The target is a bacterial plasmid stabilization system protein.

Target sequence: MKIRFLKPAQAEVDDAVLWYDSQSFGLGTQFLDDLDRAVRRIVSYPLSCPAIEPNLRRCLLSRFPYGLIYGVGADTIIVVAVSHLHREPRYWINRILNEGK

Starting nanobody (VHH), numbered sequentially along the chain: AVQLQASGGGFVQPGGSLRLSCAASGFTFDLYVIGWFRQAPGKEREFVSAIRIKYGKTYYADSVKGRFTISRDNSKNTVYLQMNSLRAEDTATYYCAANDQWVPLEPNDYDYWGQGTQVTVSS

Predicted starting complex, target first:
């Protein structure tokens, strides 16, 4: 199964890495390792994480307070957001309207 | 589209060294992972090493940790695999692969593949 991050989701990864590195040496790297583990889970088991919208699911990172918000297509998983859990709920919802047909 | 060209394979005695190169073209730099895989005859393609281009973070299979070093040269869009202390078990065709934004350990999860380069470690 292929996976693609929307550009805003990519930016959220970059922002998280920069922020955690600013807090402690190597913490951004630990965030990336946790992200990689979550991505492997959703690639292996795309339907295992709870649905939060009719076509979107959320997979939680295990060590950091973030979730991967994603949709499952025929051949591709689309990561819509890499969302801090305490951000405004559904702030990412318009990303699927702009990416949807 | 990304195109990958692996080179630098050859024949070497046990304990010897080789450096493999993976030159990328059509490359959109900040978001790619470049990984090395190898396949011995009759075996499945297995993960060797990878580097996240944007962050410079490196990954190694346990079987090569401490002997192989992955690096990159941004001016040449090239990733290197320095292989030291080579053993007969390292004999394989080596492939470089690219993926967007995450580090797969399974070959089927990489989007782009280079041609293989043969490494043979023999007395």

All structures and binding outcomes here are computed predictions, not measurements.

## Variant 1: K54M

Binder Lys54, in CDR2, lies against target Asp14 and forms a salt bridge with it. With K54M, predicted affinity decreases relative to the starting design, which remains the reference. The variant cannot be placed reliably on the target. Methionine is similar in length but uncharged, so losing the ion pair is the likely cause.

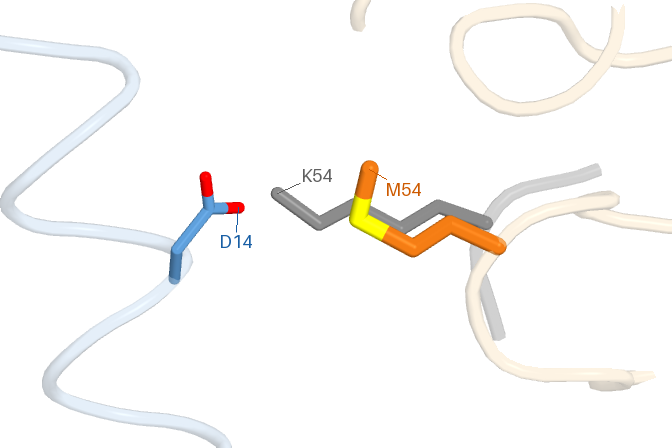
K54M near target Asp14, with the old side chain in gray, the new one in orange and target residues in blue. In every panel, a dashed line is a polar contact in that particular model; the text follows the consensus of the predictions, so the two can differ.

## Variant 2: K54D

K54D reverses the charge of the same lysine opposite target Asp14. Computed binding goes down, and no dependable pose emerges. An aspartate here probably forfeits the salt bridge and may repel the target's carboxylate.

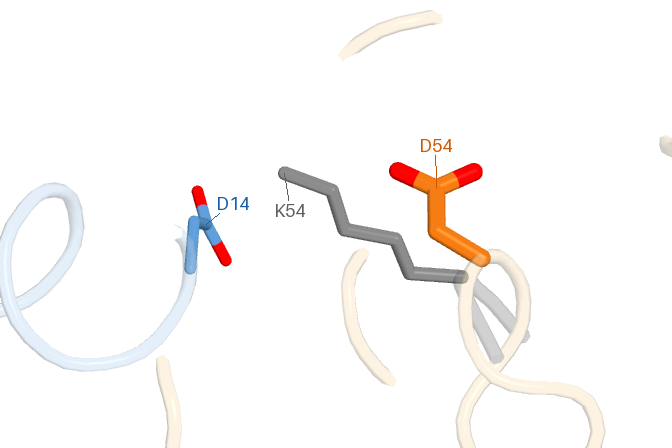
K54D beside target Asp14.

## Variant 3: Y55R and W102Y

Y55R replaces a CDR2 tyrosine that hydrogen-bonds to target Asp14 and touches Val17 and Leu32. W102Y shrinks a CDR3 tryptophan resting against target Ile3, Val39, Arg40 and Val43. The variant is expected to be a much weaker binder. Its placement is uncertain. Both original rings cover largely nonpolar surface that the replacements may fit poorly, but their effects cannot be separated.

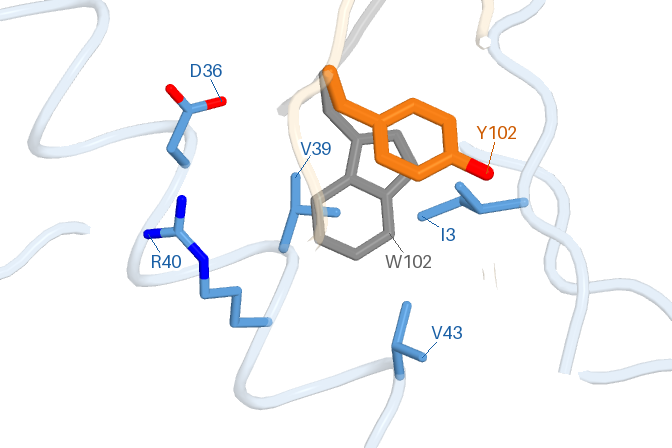
W102Y, with the variant overlaid on the reference pose, among target Ile3, Asp36, Val39, Arg40 and Val43.

## Variant 4: K54R

K54R exchanges the lysine paired with target Asp14 for another cation. Predicted affinity is essentially unchanged, so the reference stays. In a shifted pose, Arg54 only grazes Asp14, and binder Arg52 loses target Leu32 and Asp36. Binder Tyr59 gains packing against target Asp36, while binder Gln101 meets Arg4 and trades packing on Phe5 for a bond to its backbone. These changes may roughly cancel.

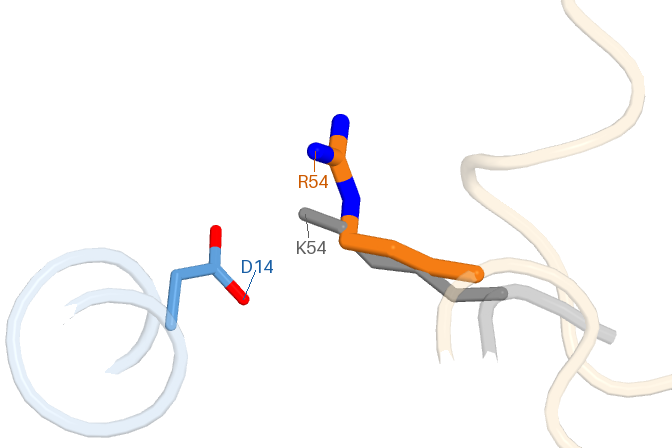
K54R beside target Asp14.

## Variant 5: V103D

Binder Val103, in CDR3, touches target Asp36 and hydrogen-bonds through its backbone to Asp36 and Arg40. Predicted affinity increases with V103D, and this variant becomes the reference.

Asp103 makes no persistent target contact, and the pose shifts. Binder Tyr59 settles against target Asp36, Gln101 moves from target Phe5 to Lys2, Trp102 moves from target Ile3 to Phe5, and Arg52 leaves target Leu32. The benefit may come from this reseating, since the aspartate's own contacts do not explain it.

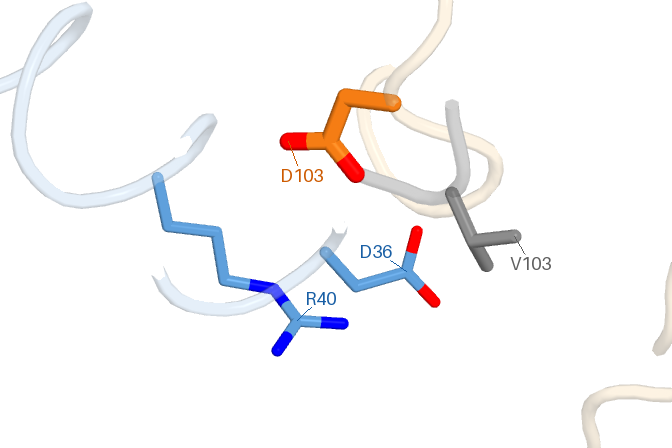
V103D with target Asp36 and Arg40.

## Variant 6: Y55Q and K57Q

Y55Q and K57Q put two glutamines in CDR2. In the reference, Tyr55 covers target Val13, Asp14, Val17 and Leu32 and hydrogen-bonds to Asp14. Binder Lys57 lies along target Thr29, Leu32 and Asp33, forming a salt bridge with the last. Computed binding drops sharply, leaving no reliable pose. Glutamine supplies neither an aromatic face nor a charge, and either loss could contribute.

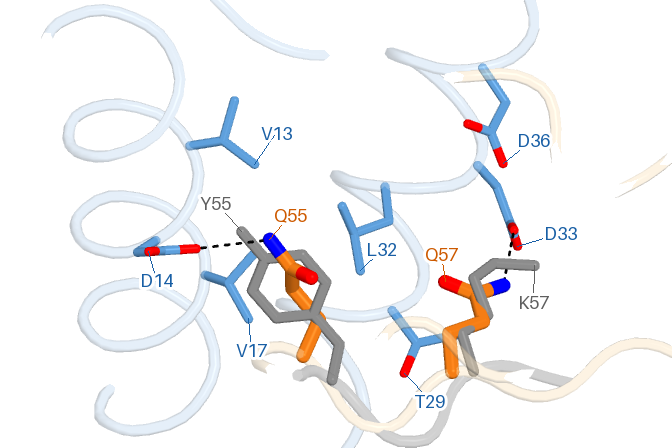
Y55Q and K57Q with target Val13, Asp14, Val17, Thr29, Leu32, Asp33 and Asp36.

## Variant 7: W102E

Binder Trp102 now sits against target Phe5, Leu32, Leu35 and Val39 and hydrogen-bonds to Asp36. W102E brings a large decrease in predicted affinity, and the new contacts cannot be assigned with confidence. A carboxylate is probably a poor match for a hydrophobic patch with an acidic edge.

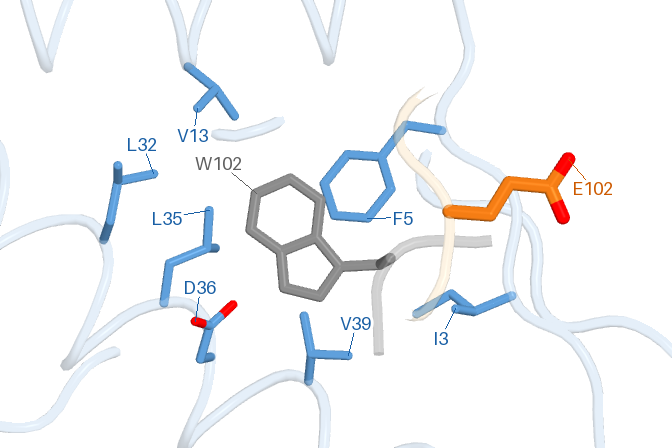
W102E among target Ile3, Phe5, Val13, Leu32, Leu35, Asp36 and Val39.

## Variant 8: R52P and Y55R

R52P removes a CDR2 arginine paired with target Asp36, while Y55R replaces the ring covering target Val13, Asp14, Val17 and Leu32. A far weaker binder is expected, with no trustworthy pose. Proline may distort the loop, and arginine may suit the nonpolar surface badly. Every variant so far that lacks Tyr55 fares poorly, though each carries a second substitution.

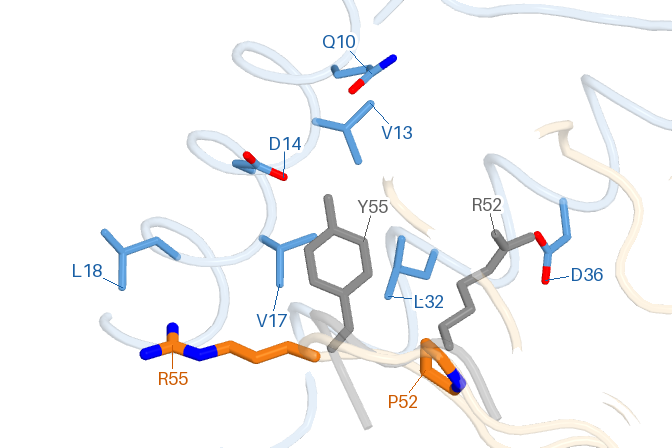
R52P and Y55R, overlaid on the reference pose, with target residues including Asp14, Val17, Leu32 and Asp36.

## Variant 9: K57A

K57A trims the binder lysine that touches target Thr29 and Leu32 and pairs with Asp33. Computed binding goes down. Ala57 holds no steady contact, and binder Tyr59 loses its packing against target Asp36. The position seems to need lysine's reach, its charge, or both.

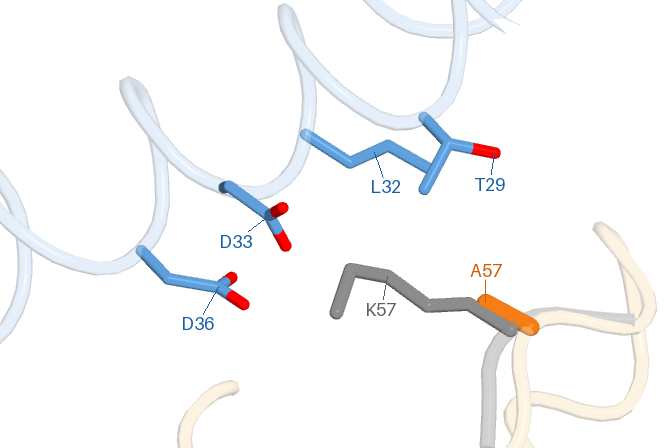
K57A with target Thr29, Leu32, Asp33 and Asp36.

## Variant 10: K54R

K54R is now applied to the reference carrying Asp103, where binder Lys54 still pairs with target Asp14. Predicted affinity increases, and the substitution is carried forward. Arg54 keeps the salt bridge and also reaches target Gln10. The same substitution is neutral in variant 4, so its value plausibly depends on the pose adopted after V103D.

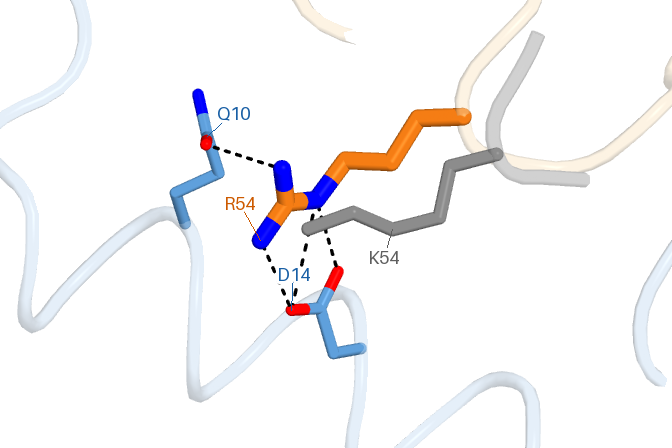
K54R with target Gln10 and Asp14.

## Variant 11: Q101V

Binder Gln101, in CDR3, touches target Lys2 and Ile3 and hydrogen-bonds to the Ile3 backbone. The Q101V variant is expected to be a weaker binder.

Val101 rests against target Arg4 instead. Binder Asp100 gains a salbridge partner in that arginine, and binder Trp102 gains a backbone hydrogen bond to Ile3, but Arg52 and Trp102 each lose a contact with target Asp36. The likely cost is that valine's side chain cannot hydrogen-bond to the target strand.

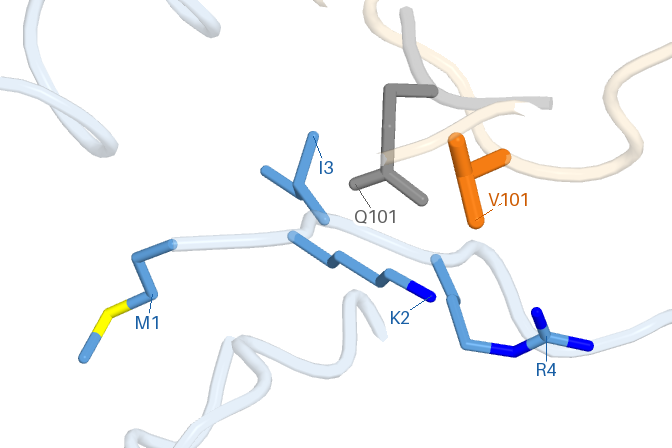
Q101V alongside target Met1, Lys2, Ile3 and Arg4.

## Variant 12: W102F

W102F puts a smaller aromatic ring where the binder's tryptophan contacts target Phe5, Leu35, Asp36 and Val39 and hydrogen-bonds to Asp36. Predicted affinity falls steeply, and the pose is unresolved. Aromatic character alone appears insufficient, as phenylalanine lacks both the breadth of the indole and its NH donor.

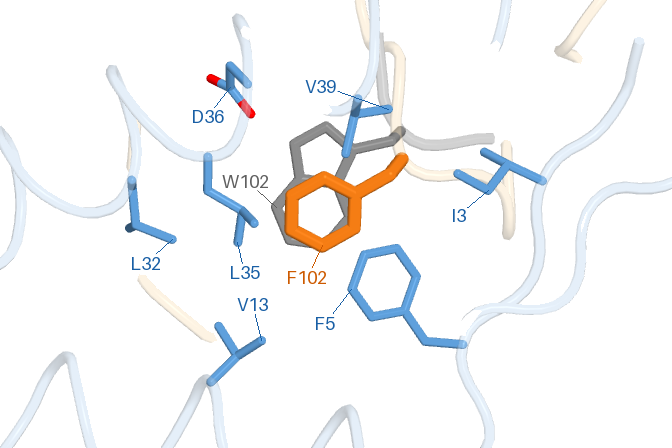
W102F among target Ile3, Phe5, Val13, Leu32, Leu35, Asp36 and Val39.

## Variant 13: N99T and Q101S

N99T changes a CDR3 asparagine with no lasting target contact, and Q101S shortens the glutamine that touches target Lys2 and Ile3 and bonds to the Ile3 backbone. Computed binding goes up, and both substitutions enter the reference.

Ser101 keeps the backbone bond and the Lys2 contact, while Thr99 just brushes Lys2. Binder Asp100 gains salt bridges with target Lys2 and Arg4. Target Asp36 pairs with binder Lys57 in place of Arg52 and loses its packing with Trp102. A shorter polar residue may let the loop fit the strand better, although neither substitution is tested alone.

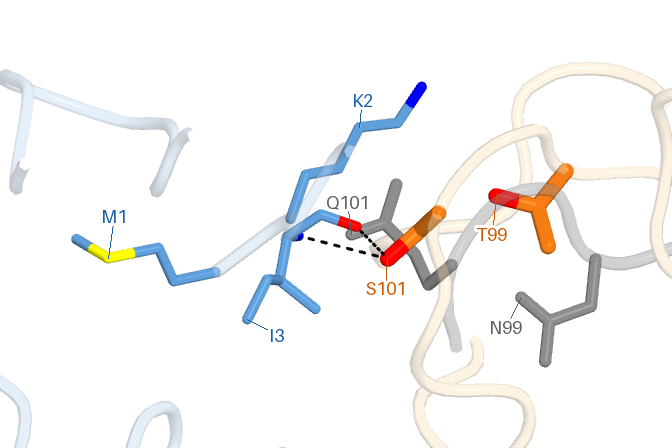
N99T and Q101S with target Met1, Lys2 and Ile3.

## Variant 14: L31D

Binder Leu31, in CDR1, has no stable contact with the target. L31D leaves predicted affinity about level and is not kept. Asp31 likewise stays clear of the target, which probably explains the tolerance.

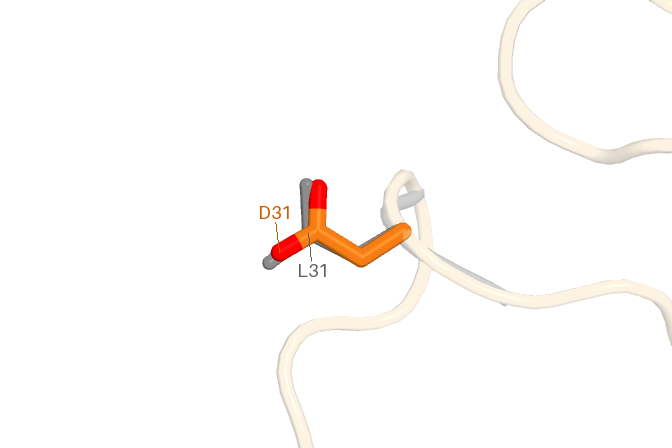
L31D, with no target residue near enough to be drawn.

## Variant 15: D111Y

D111Y replaces a CDR3 aspartate that forms a salt bridge with target Lys2. Predicted affinity decreases. Tyr111 lies against that lysine, but the ion pair is gone, as is the one from binder Asp100 to Lys2. Packing apparently does not make up for charge here.

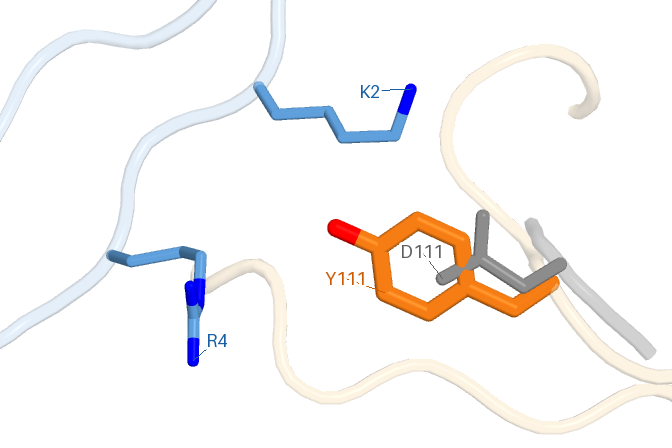
D111Y with target Lys2 and Arg4.

## Variant 16: N108K

N108K adds a positive charge at a CDR3 position with no steady target contact. Computed binding stays about the same, and the reference is retained. Lys108 only skims target Met1, probably too lightly to matter.

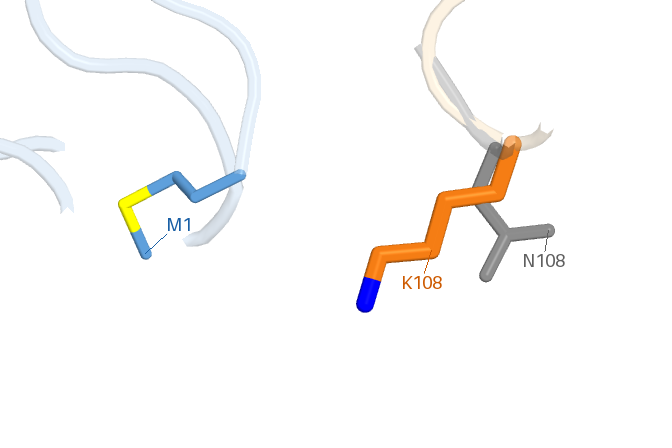
N108K near target Met1.

## Variant 17: F29D and S101D

F29D replaces a CDR1 phenylalanine with no sustained target contact, and S101D replaces the serine that touches target Lys2 and bonds to the Ile3 backbone. The result is expected to be a much weaker binder.

Asp101 keeps both contacts, and Asp29 makes none. Binder Arg54, Lys57 and Asp100 lose contacts with target Gln10, Asp36 and Arg4, respectively, while binder Leu31, Arg52 and Trp102 gain them with target Gln10, Asp36 and Leu32. These exchanges do not clearly explain so large a drop. Removing Phe29 may destabilize CDR1, or a second acid beside Asp100 may disturb CDR3.

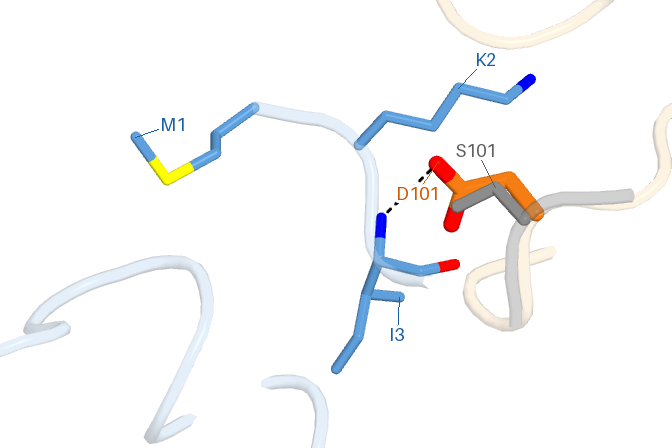
S101D with target Met1, Lys2 and Ile3.

## Final design

The best design is variant 13, which carries K54R, N99T, Q101S and V103D. Its predicted affinity is far higher than that of the start, and its interface is modelled with confidence.

Final sequence: AVQLQASGGGFVQPGGSLRLSCAASGFTFDLYVIGWFRQAPGKEREFVSAIRIRYGKTYYADSVKGRFTISRDNSKNTVYLQMNSLRAEDTATYYCAATDSWDPLEPNDYDYWGQGTQVTVSS

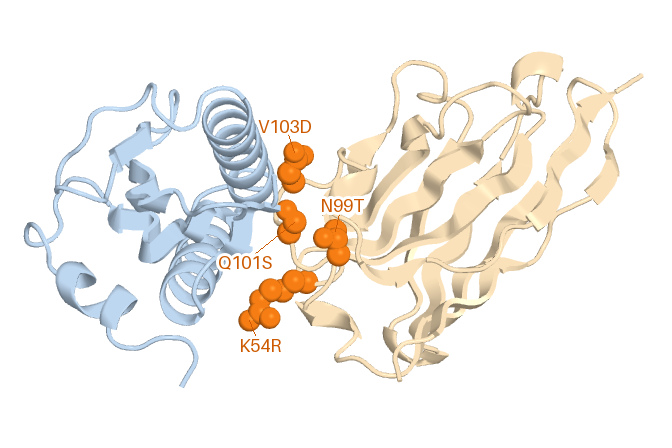
The final complex, with the target in pale blue, the binder in pale orange and side chains that differ from the start as orange spheres.

## What the predictions favor

The predictions favor two aromatic anchors flanked by complementary charges. Binder Trp102 covers target Phe5, Val13, Leu35 and Val39 and hydrogen-bonds to Asp36 and the Ile3 backbone. Binder Tyr55 covers target Val13, Val17 and Leu32 and bonds to Gln10 and Asp14, though evidence for its importance comes only from paired substitutions.

Facing the target's acidic helices, long cations are preferred: Arg54 for target Asp14, and Lys57 for target Asp33 and Asp36. Binder Tyr59 and Leu105, neither of them varied, add contacts with target Asp36 and Arg40. The target's basic first strand is matched by acids, with binder Asp100 and Asp111 pairing with Lys2, and Asp100 also with Arg4. Position 101 appears to suit a small, neutral hydrogen-bonding side chain, and aspartate at 103 seems to help indirectly.

The predictions argue against replacing Trp102, even with phenylalanine, against removing the charges at binder positions 54, 57 or 111, and against valine at 101. Positions 31 and 108 tolerate the charged residues tried, with no computed gain.